The target is the pyrroloquinoline quinone biosynthesis peptide chaperone PqqD from Myxococcota.

Target sequence: MTGHARPKLAKKVRLRFDAREGKWMVLAPERGLFLNGSAKEIVDLCDGTRTEDELVRALAEAHGAPHDVVAKDVAGVLSELRARVLLEPGT

Starting nanobody, numbered sequentially along the chain: QVQLVESGGGLVQPGGSLRLSCAASRSISIFDPTGWYRQAPGKERESVASHVSPRRTNYADSVKGRFTISRDNAKNTVYLQMNSLKPEDTAVYYCTTEASIPGRISWGQGTQVTVSS

The two are predicted to dock like this:
């Protein structure tokens, strides 16, 4: 279970704003991925200091949104980052 | 990946109303932007109405007060209520959504709205 992990972007991953598309990207040596606004907010909190539940709580409060809805969105973004090896291992 | 299908277009008299529907093939997060664009013959595609975030909607100046975007999350459906229709509203109307990651915009096939006496 990754419920105690503290998601952190891998060291070789960078965030960059793409002015042509008007969107943020997560960049790794082999790939880049565009983010929508909510995904960018989630990625900004992936600095190794927060568990997934803490991420969800912070975003739910900031948006006045139900925790279960935010939890689903956070889980989805983290799953995509992990599948693409964009988080530090074990986080 | 999400597929969008618009419906509810048709021929209507000036001053009339239509309600467009956009059915999504899967649930859409309330945090993913959704919206409606339109394209009239010989013109560029333009934004009409959008949910930018859970609490924020935008409308084109030309439709403010006449059009209302809404959604039914249980049905995975986004709506555009169009009231007080004018001939200038004649266009193909497209539904859109932007996935979180990768951030990709999906478009429907469009539904024709014709406002004519």
């Amino acid at each position: 279970m990754t419920g105690h992990a503290r998601p952190k972007l891998a060291k070789k991953v960078r965030l960059r704003f793409d002015a042509r598309e008007g969107k943020w990207m997560v960049l790794a040596p082999e790939r880049g991925l565009f983010l929508n606004g909510s995904a960018k907010e989630i990625v900004d909190l992936c600095d190794g200091t927060r568990t997934e539940d803490e991420l969800v709580r912070a975003l739910a409060e900031a948006h006045g949104a139900p925790h279960d809805v935010v939890a689903k969105d956070v889980a989805g973004v983290l799953s995509e980052l992990r599948a693409r090896v964009l988080l530090e291992p074990g986080t | 990946q999400v597929q969008l299908v618009e419906s509810g277009g048709g021929l209507v008299q000036p001053g009339g109303s239509l309600r467009l529907s956009c059915a999504a093939s899967r649930s859409i997060s309330i945090f993913d932007p959704t919206g409606w664009y339109r394209q009239a013959p010989g013109k560029e595609r333009e934004s009409v109405a959008s949910h930018v975030s859970p609490r924020r909607t935008n409308y084109a100046d030309s439709v403010k007060g006449r059009f209302t975007i809404s959604r039914d999350n249980a049905k995975n459906t986004v709506y555009l209520q169009m009231n007080s229709l004018k001939p200038e509203d004649t266009a193909v109307y497209y539904c859109t959504t932007e996935a979180s990651i990768p951030g990709r915009i999906s478009w429907g096939q469009g539904t024709q709205v014709t406002v004519s006496s």

All structures and binding outcomes here are computed predictions, and none comes from an assay.

## Round 1: F31Y, R55E, E98T, A99I

With F31Y, R55E, E98T and A99I, predicted affinity falls sharply. In the starting binder, CDR1's F31 rests against target S38, H63 and V70, CDR2's R55 hydrogen-bonds to the target H63 backbone, and CDR3's E98 forms a salt bridge with target K23. The variant cannot be placed reliably, so the cause is unresolved.

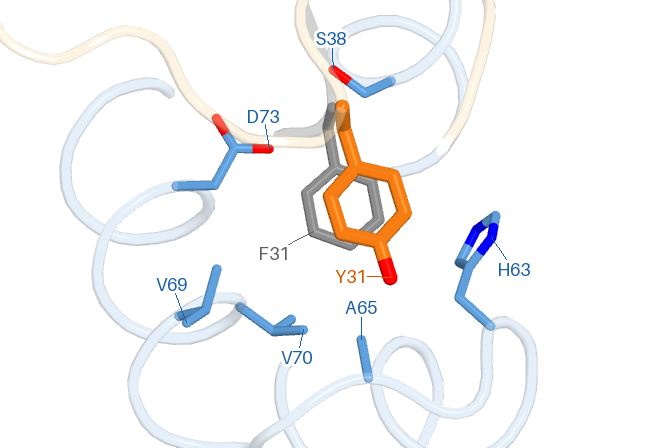
F31Y overlaid on the earlier pose near target S38, H63 and V70, with the old side chain gray, the new one orange and target residues blue. In every panel, a dashed line is a polar contact in that particular model; some don't hold up in repeat predictions, and the text doesn't count them.

## Round 2: E98P, S100Y, I105F

Combining E98P, S100Y and I105F in CDR3 brings a large fall in predicted affinity. No dependable complex emerges. Binder E98 and S100 both hydrogen-bond through their backbones to N36, in a target loop. Proline lacks an amide hydrogen and restricts the backbone, which may disturb this pairing.

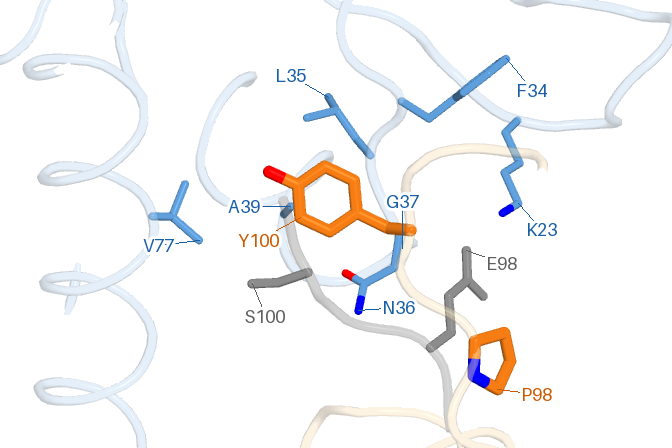
S100Y and E98P overlaid on the earlier pose near target K23, N36 and A39.

## Round 3: F31Y, E98Q, S100D

F31Y, E98Q and S100D go in together, and predicted affinity falls steeply. Glutamine cannot keep the salt bridge to target K23, and tyrosine adds a hydroxyl to a ring lying near target V70. Either could be costly, but the pose is too uncertain to tell.

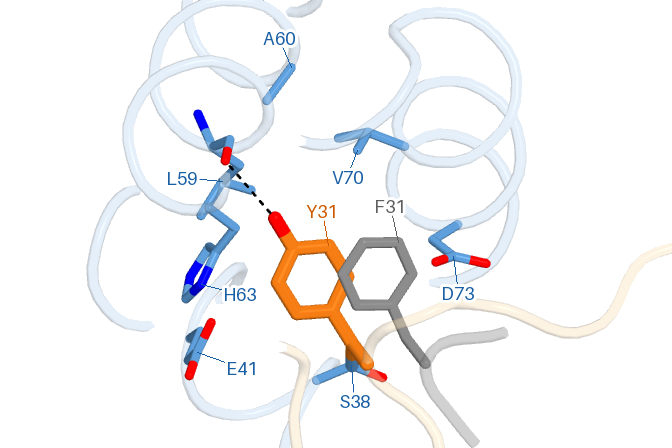
F31Y with target S38, L59, H63 and V70.

## Round 4: D32Y, P102T, G103L

After D32Y, P102T and G103L, predicted affinity falls a long way. Binder D32 hydrogen-bonds to target N36, while G103 pairs backbone to backbone with F34 on a target strand. Leucine may crowd that close approach, though no trustworthy pose confirms it.

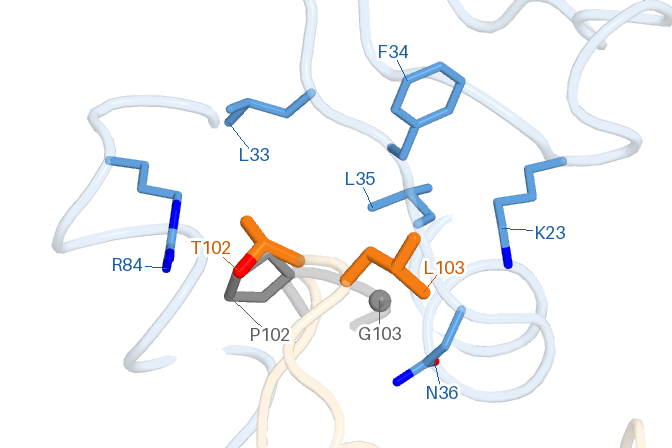
G103L and P102T with target K23, L33, F34 and N36.

## Round 5: P33I

With P33I alone, predicted affinity rises sharply. Both proline and isoleucine lie against target N36, so the differences appear nearby. Binder I30 gains contact with target V70 and D73, including a backbone hydrogen bond to D73. The binder's D32 loses its bond to N36, and F31 and I101 lose target V70 and V77, respectively. Removing proline plausibly lets CDR1 settle better against this helix. The variant becomes the running best.

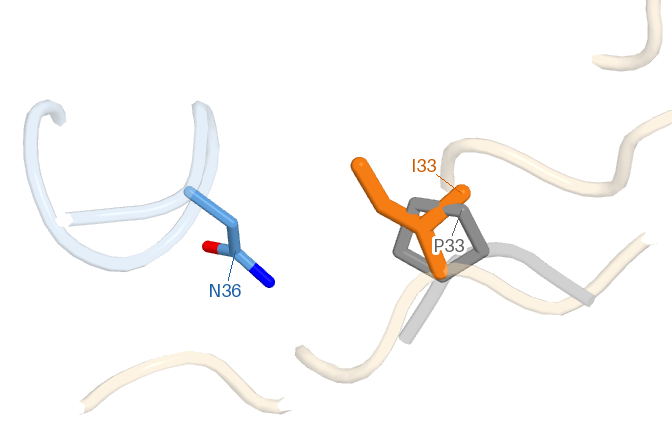
P33I beside target N36.

## Round 6: I33P, P54L, I105T

The set I33P, P54L and I105T makes predicted affinity fall heavily, and leaves the binding mode uncertain. Restoring proline at binder position 33 probably gives back the previous gain. Leucine also replaces P54, which sits against target H63, and its share is unknown.

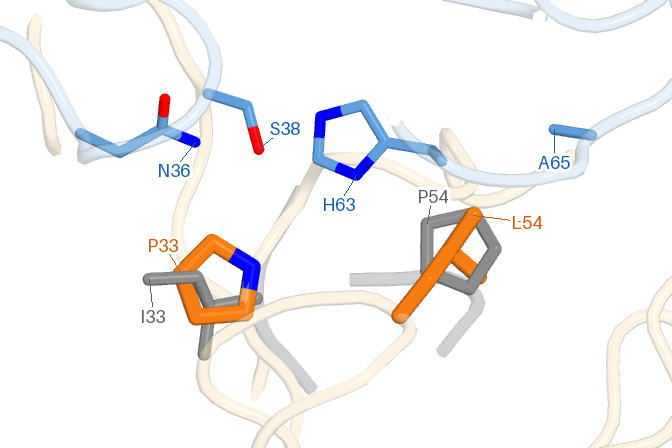
P54L and I33P with target N36, S38 and H63.

## Round 7: R55Y

R55Y is the only mutation, and predicted affinity falls markedly. Arginine lies along target H63 and G64, where a helix gives way to a loop, but tyrosine keeps only H63. New contacts from binder P54 to target S38 and binder I101 to target E80 do not compensate. A rigid ring may fit this corner poorly, though the contacts hardly explain so large a loss.

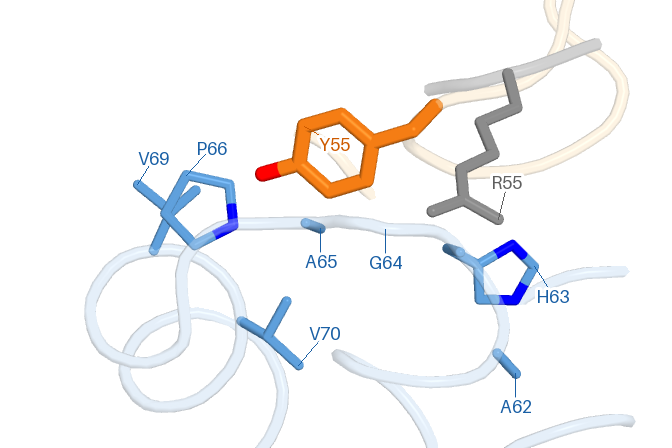
R55Y near target A62, H63, G64 and A65.

## Round 8: S29G, R55K, S100G

When S29G, R55K and S100G are combined, predicted affinity falls far below the running best. The glycines remove side chains that touch target D73 and A39, and may loosen CDR1 and CDR3. Without a credible pose, their effects cannot be separated from the lysine's.

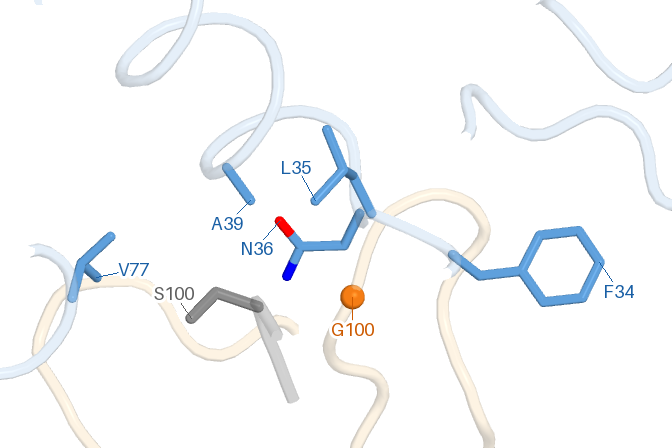
S100G overlaid on the earlier pose near target L35, N36 and A39.

## Round 9: P54N, S100A, G103S, I105T

With P54N, S100A, G103S and I105T, predicted affinity rises. Binder S103 retains glycine's backbone pairing with target F34, hydrogen-bonds to K23 and nestles against the target's F34 to N36 stretch. Binder A100 keeps its backbone bond to N36 but leaves target A39. The new N54 and T105 only graze the target.

Elsewhere, binder F31 and S53 gain hydrogen bonds to target S38 and H63, respectively, and I101 regains target V77. Serine at 103 seems to fill space without breaking the pairing, but its contribution is not isolated. All four mutations carry forward.

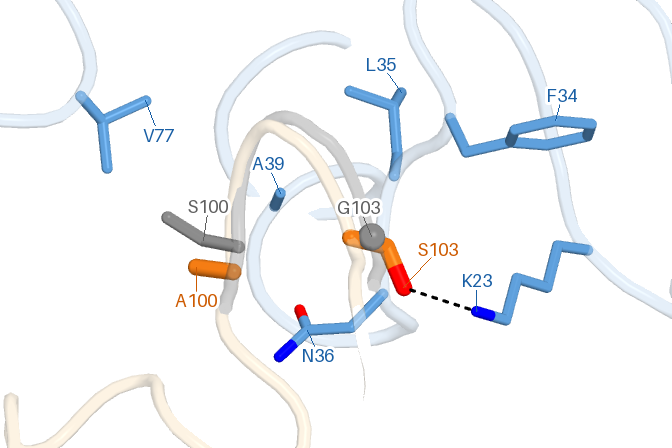
G103S and S100A with target K23, F34, L35 and N36.

## Round 10: I33Y, E98D, A99F

I33Y, E98D and A99F leave predicted affinity essentially unchanged. Binder Y33 adds hydrogen bonds to the backbone of target G37 and S38. The shorter D98 keeps the K23 salt bridge, but positions 98 and 99 both lose their backbone bonds to target N36. Gains and losses may cancel, and the running best stays.

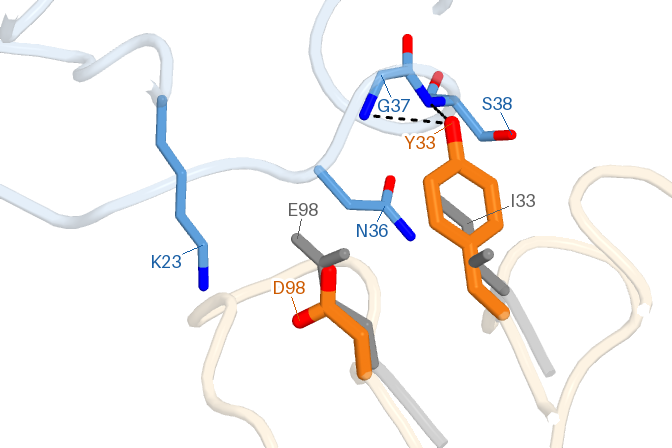
I33Y and E98D with target K23, N36, G37 and S38.

## Round 11: R55S, P102L, S103D

Under R55S, P102L and S103D, predicted affinity falls substantially. In the running best, R55 forms a salt bridge with target E41 and touches H63, whereas serine holds neither. Binder D103 gains a salt bridge to target K23 but loses the F34 backbone pairing. Although L102 reaches target R84, neighboring I101 leaves target L33 and L35. The new charge pair apparently cannot offset the losses in CDR2 and along the strand.

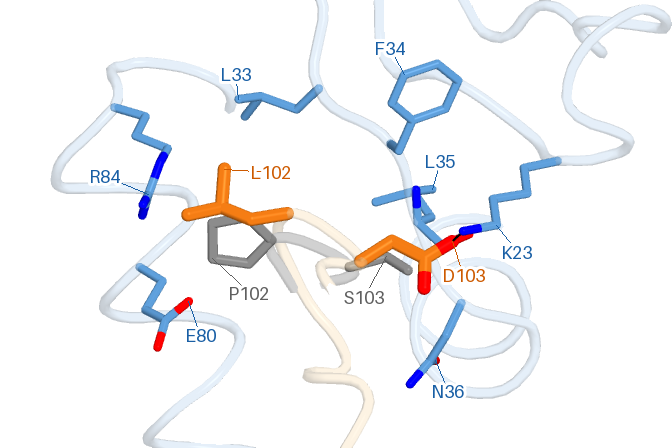
S103D and P102L with target K23, L33, F34 and R84.

## Round 12: A100Q

The single mutation A100Q makes predicted affinity fall sharply. Glutamine keeps the backbone bond to target N36, hydrogen-bonds to S38 and reaches D73. However, binder I30 loses its hold on D73, and F31 trades target I42 for V70. The longer side chain seems to intrude on CDR1's space, so its added contacts come at the expense of more useful ones.

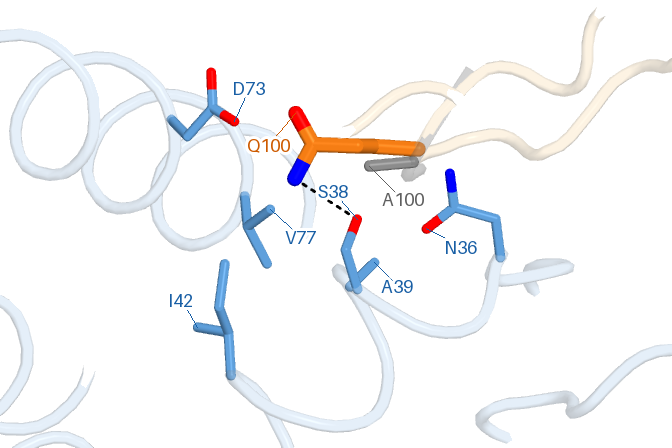
A100Q among target N36, S38, I42 and D73.

## Round 13: S29D, F31M, R55K, A99V

S29D, F31M, R55K and A99V together produce a steep fall in predicted affinity. The complex is poorly defined, so explanations are tentative. Aspartate puts a negative charge where binder S29 hydrogen-bonds to the acidic target D73. Methionine replaces a ring seated among target S38, I42, H63, D73 and V74.

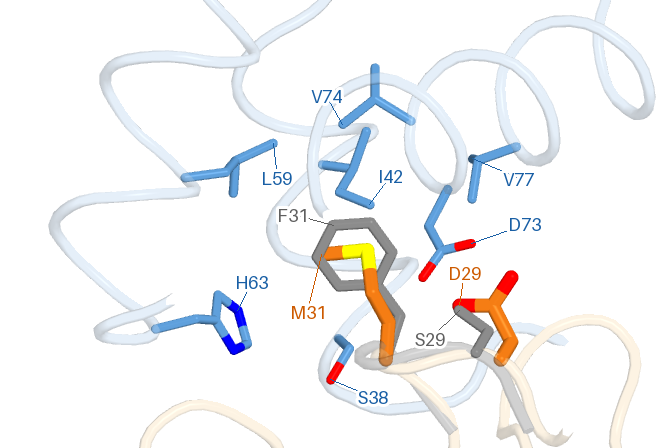
F31M and S29D overlaid on the earlier pose near target I42, H63, D73 and V74.

## Round 14: F31H, P102V, S103H

With F31H, P102V and S103H, predicted affinity falls greatly and the model settles on no clear placement. Histidine at binder position 31 is more polar than phenylalanine and may suit target I42 and V74 poorly. At 103, it may be too bulky for the fit beside target F34.

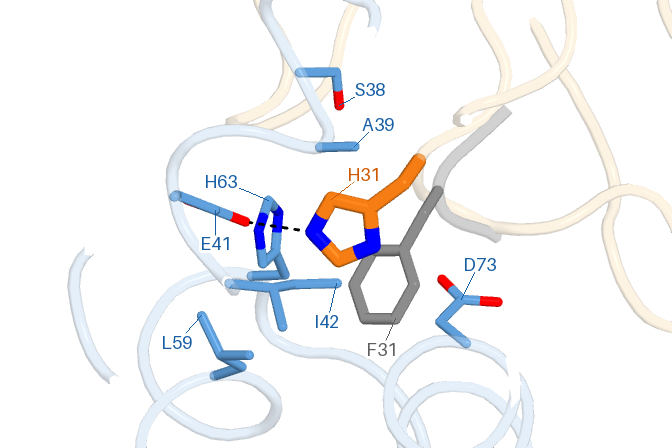
F31H with target S38, I42, L59 and H63.

## Round 15: I33W, V52I, R55L

I33W, V52I and R55L are introduced, and predicted affinity rises. Binder W33 extends the contact from target N36 to G37 and hydrogen-bonds to S38, while I52 only brushes S38 and H63. L55 gives up the salt bridge to target E41 but lies against H63 and G64.

Binder N54 gains backbone pairing with H63, and I30 reaches target A65, while S29, F31 and S53 lose hydrogen bonds to target D73, S38 and H63, respectively. A closer fit may outweigh these losses, though no single mutation can be credited. This is the new running best.

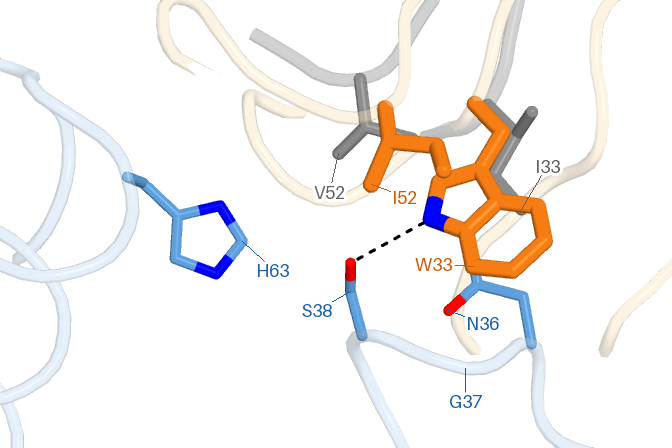
I33W and V52I with target N36, G37, S38 and H63.

## Round 16: I30T, D32E, S53T, A100Y

Adding I30T, D32E, S53T and A100Y makes predicted affinity fall considerably, with no convincing bound arrangement. Threonine offers less hydrophobic surface where binder I30 meets target A65 and D73. Tyrosine at 100 may crowd CDR1, as glutamine appeared to.

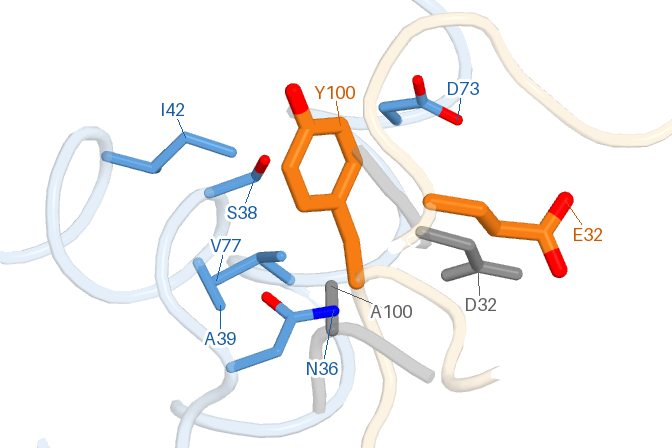
A100Y and D32E near target N36, S38 and D73.

## Round 17: W33P, A100S, I101V, P102F

For W33P, A100S, I101V and P102F, the fall in predicted affinity is large and the pose unresolved. Proline removes the indole beside target N36, G37 and S38. Valine shortens binder I101, which spans target L33, L35, V77, E80 and L81, and may underfill that mostly hydrophobic patch.

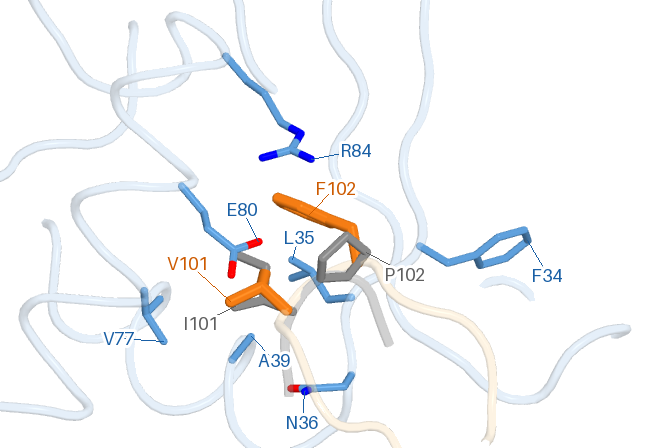
I101V and P102F with target L35, V77, E80 and R84.

## What the predictions favor

The best design comes from round 15, with a confidently modelled interface and predicted affinity far above the start. It carries P33W, V52I, P54N, R55L, S100A, G103S and I105T.

Final sequence: QVQLVESGGGLVQPGGSLRLSCAASRSISIFDWTGWYRQAPGKERESVASHISNLRTNYADSVKGRFTISRDNAKNTVYLQMNSLKPEDTAVYYCTTEAAIPSRTSWGQGTQVTVSS

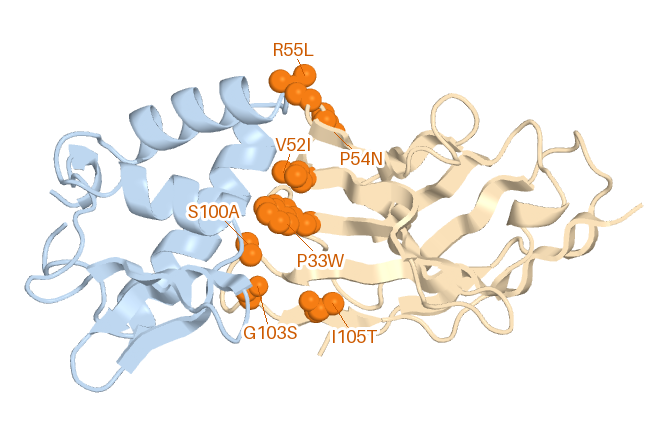
The final complex, with the target pale blue, the binder pale orange and side chains that differ from the start as orange spheres.

The predictions favor two hydrophobic anchors on the binder. F31 sits among target I42, L59, H63 and V74, with I30 holding D73 alongside, and I101 covers target L33, L35, V77 and L81. Every variant replacing an anchor fares much worse, though always with other mutations present.

Between the anchors, the target's F34 to N36 stretch favors backbone hydrogen bonds, supplied by binder F31, E98, A100 and S103. Small side chains suit positions 100 and 103, with alanine and serine in the best design. Position 33 does better with isoleucine than proline and also accommodates tyrosine or tryptophan. Around target H63 and G64, the favored combination has backbone pairing from N54 and an aliphatic leucine at 55, with no need for the E41 salt bridge.

The predictions argue against proline at 33, tyrosine at 55 and a long side chain at 100, each shown by a single mutation. More tentatively, they discourage bulk or charge at 103 that disturbs the pairing with target F34.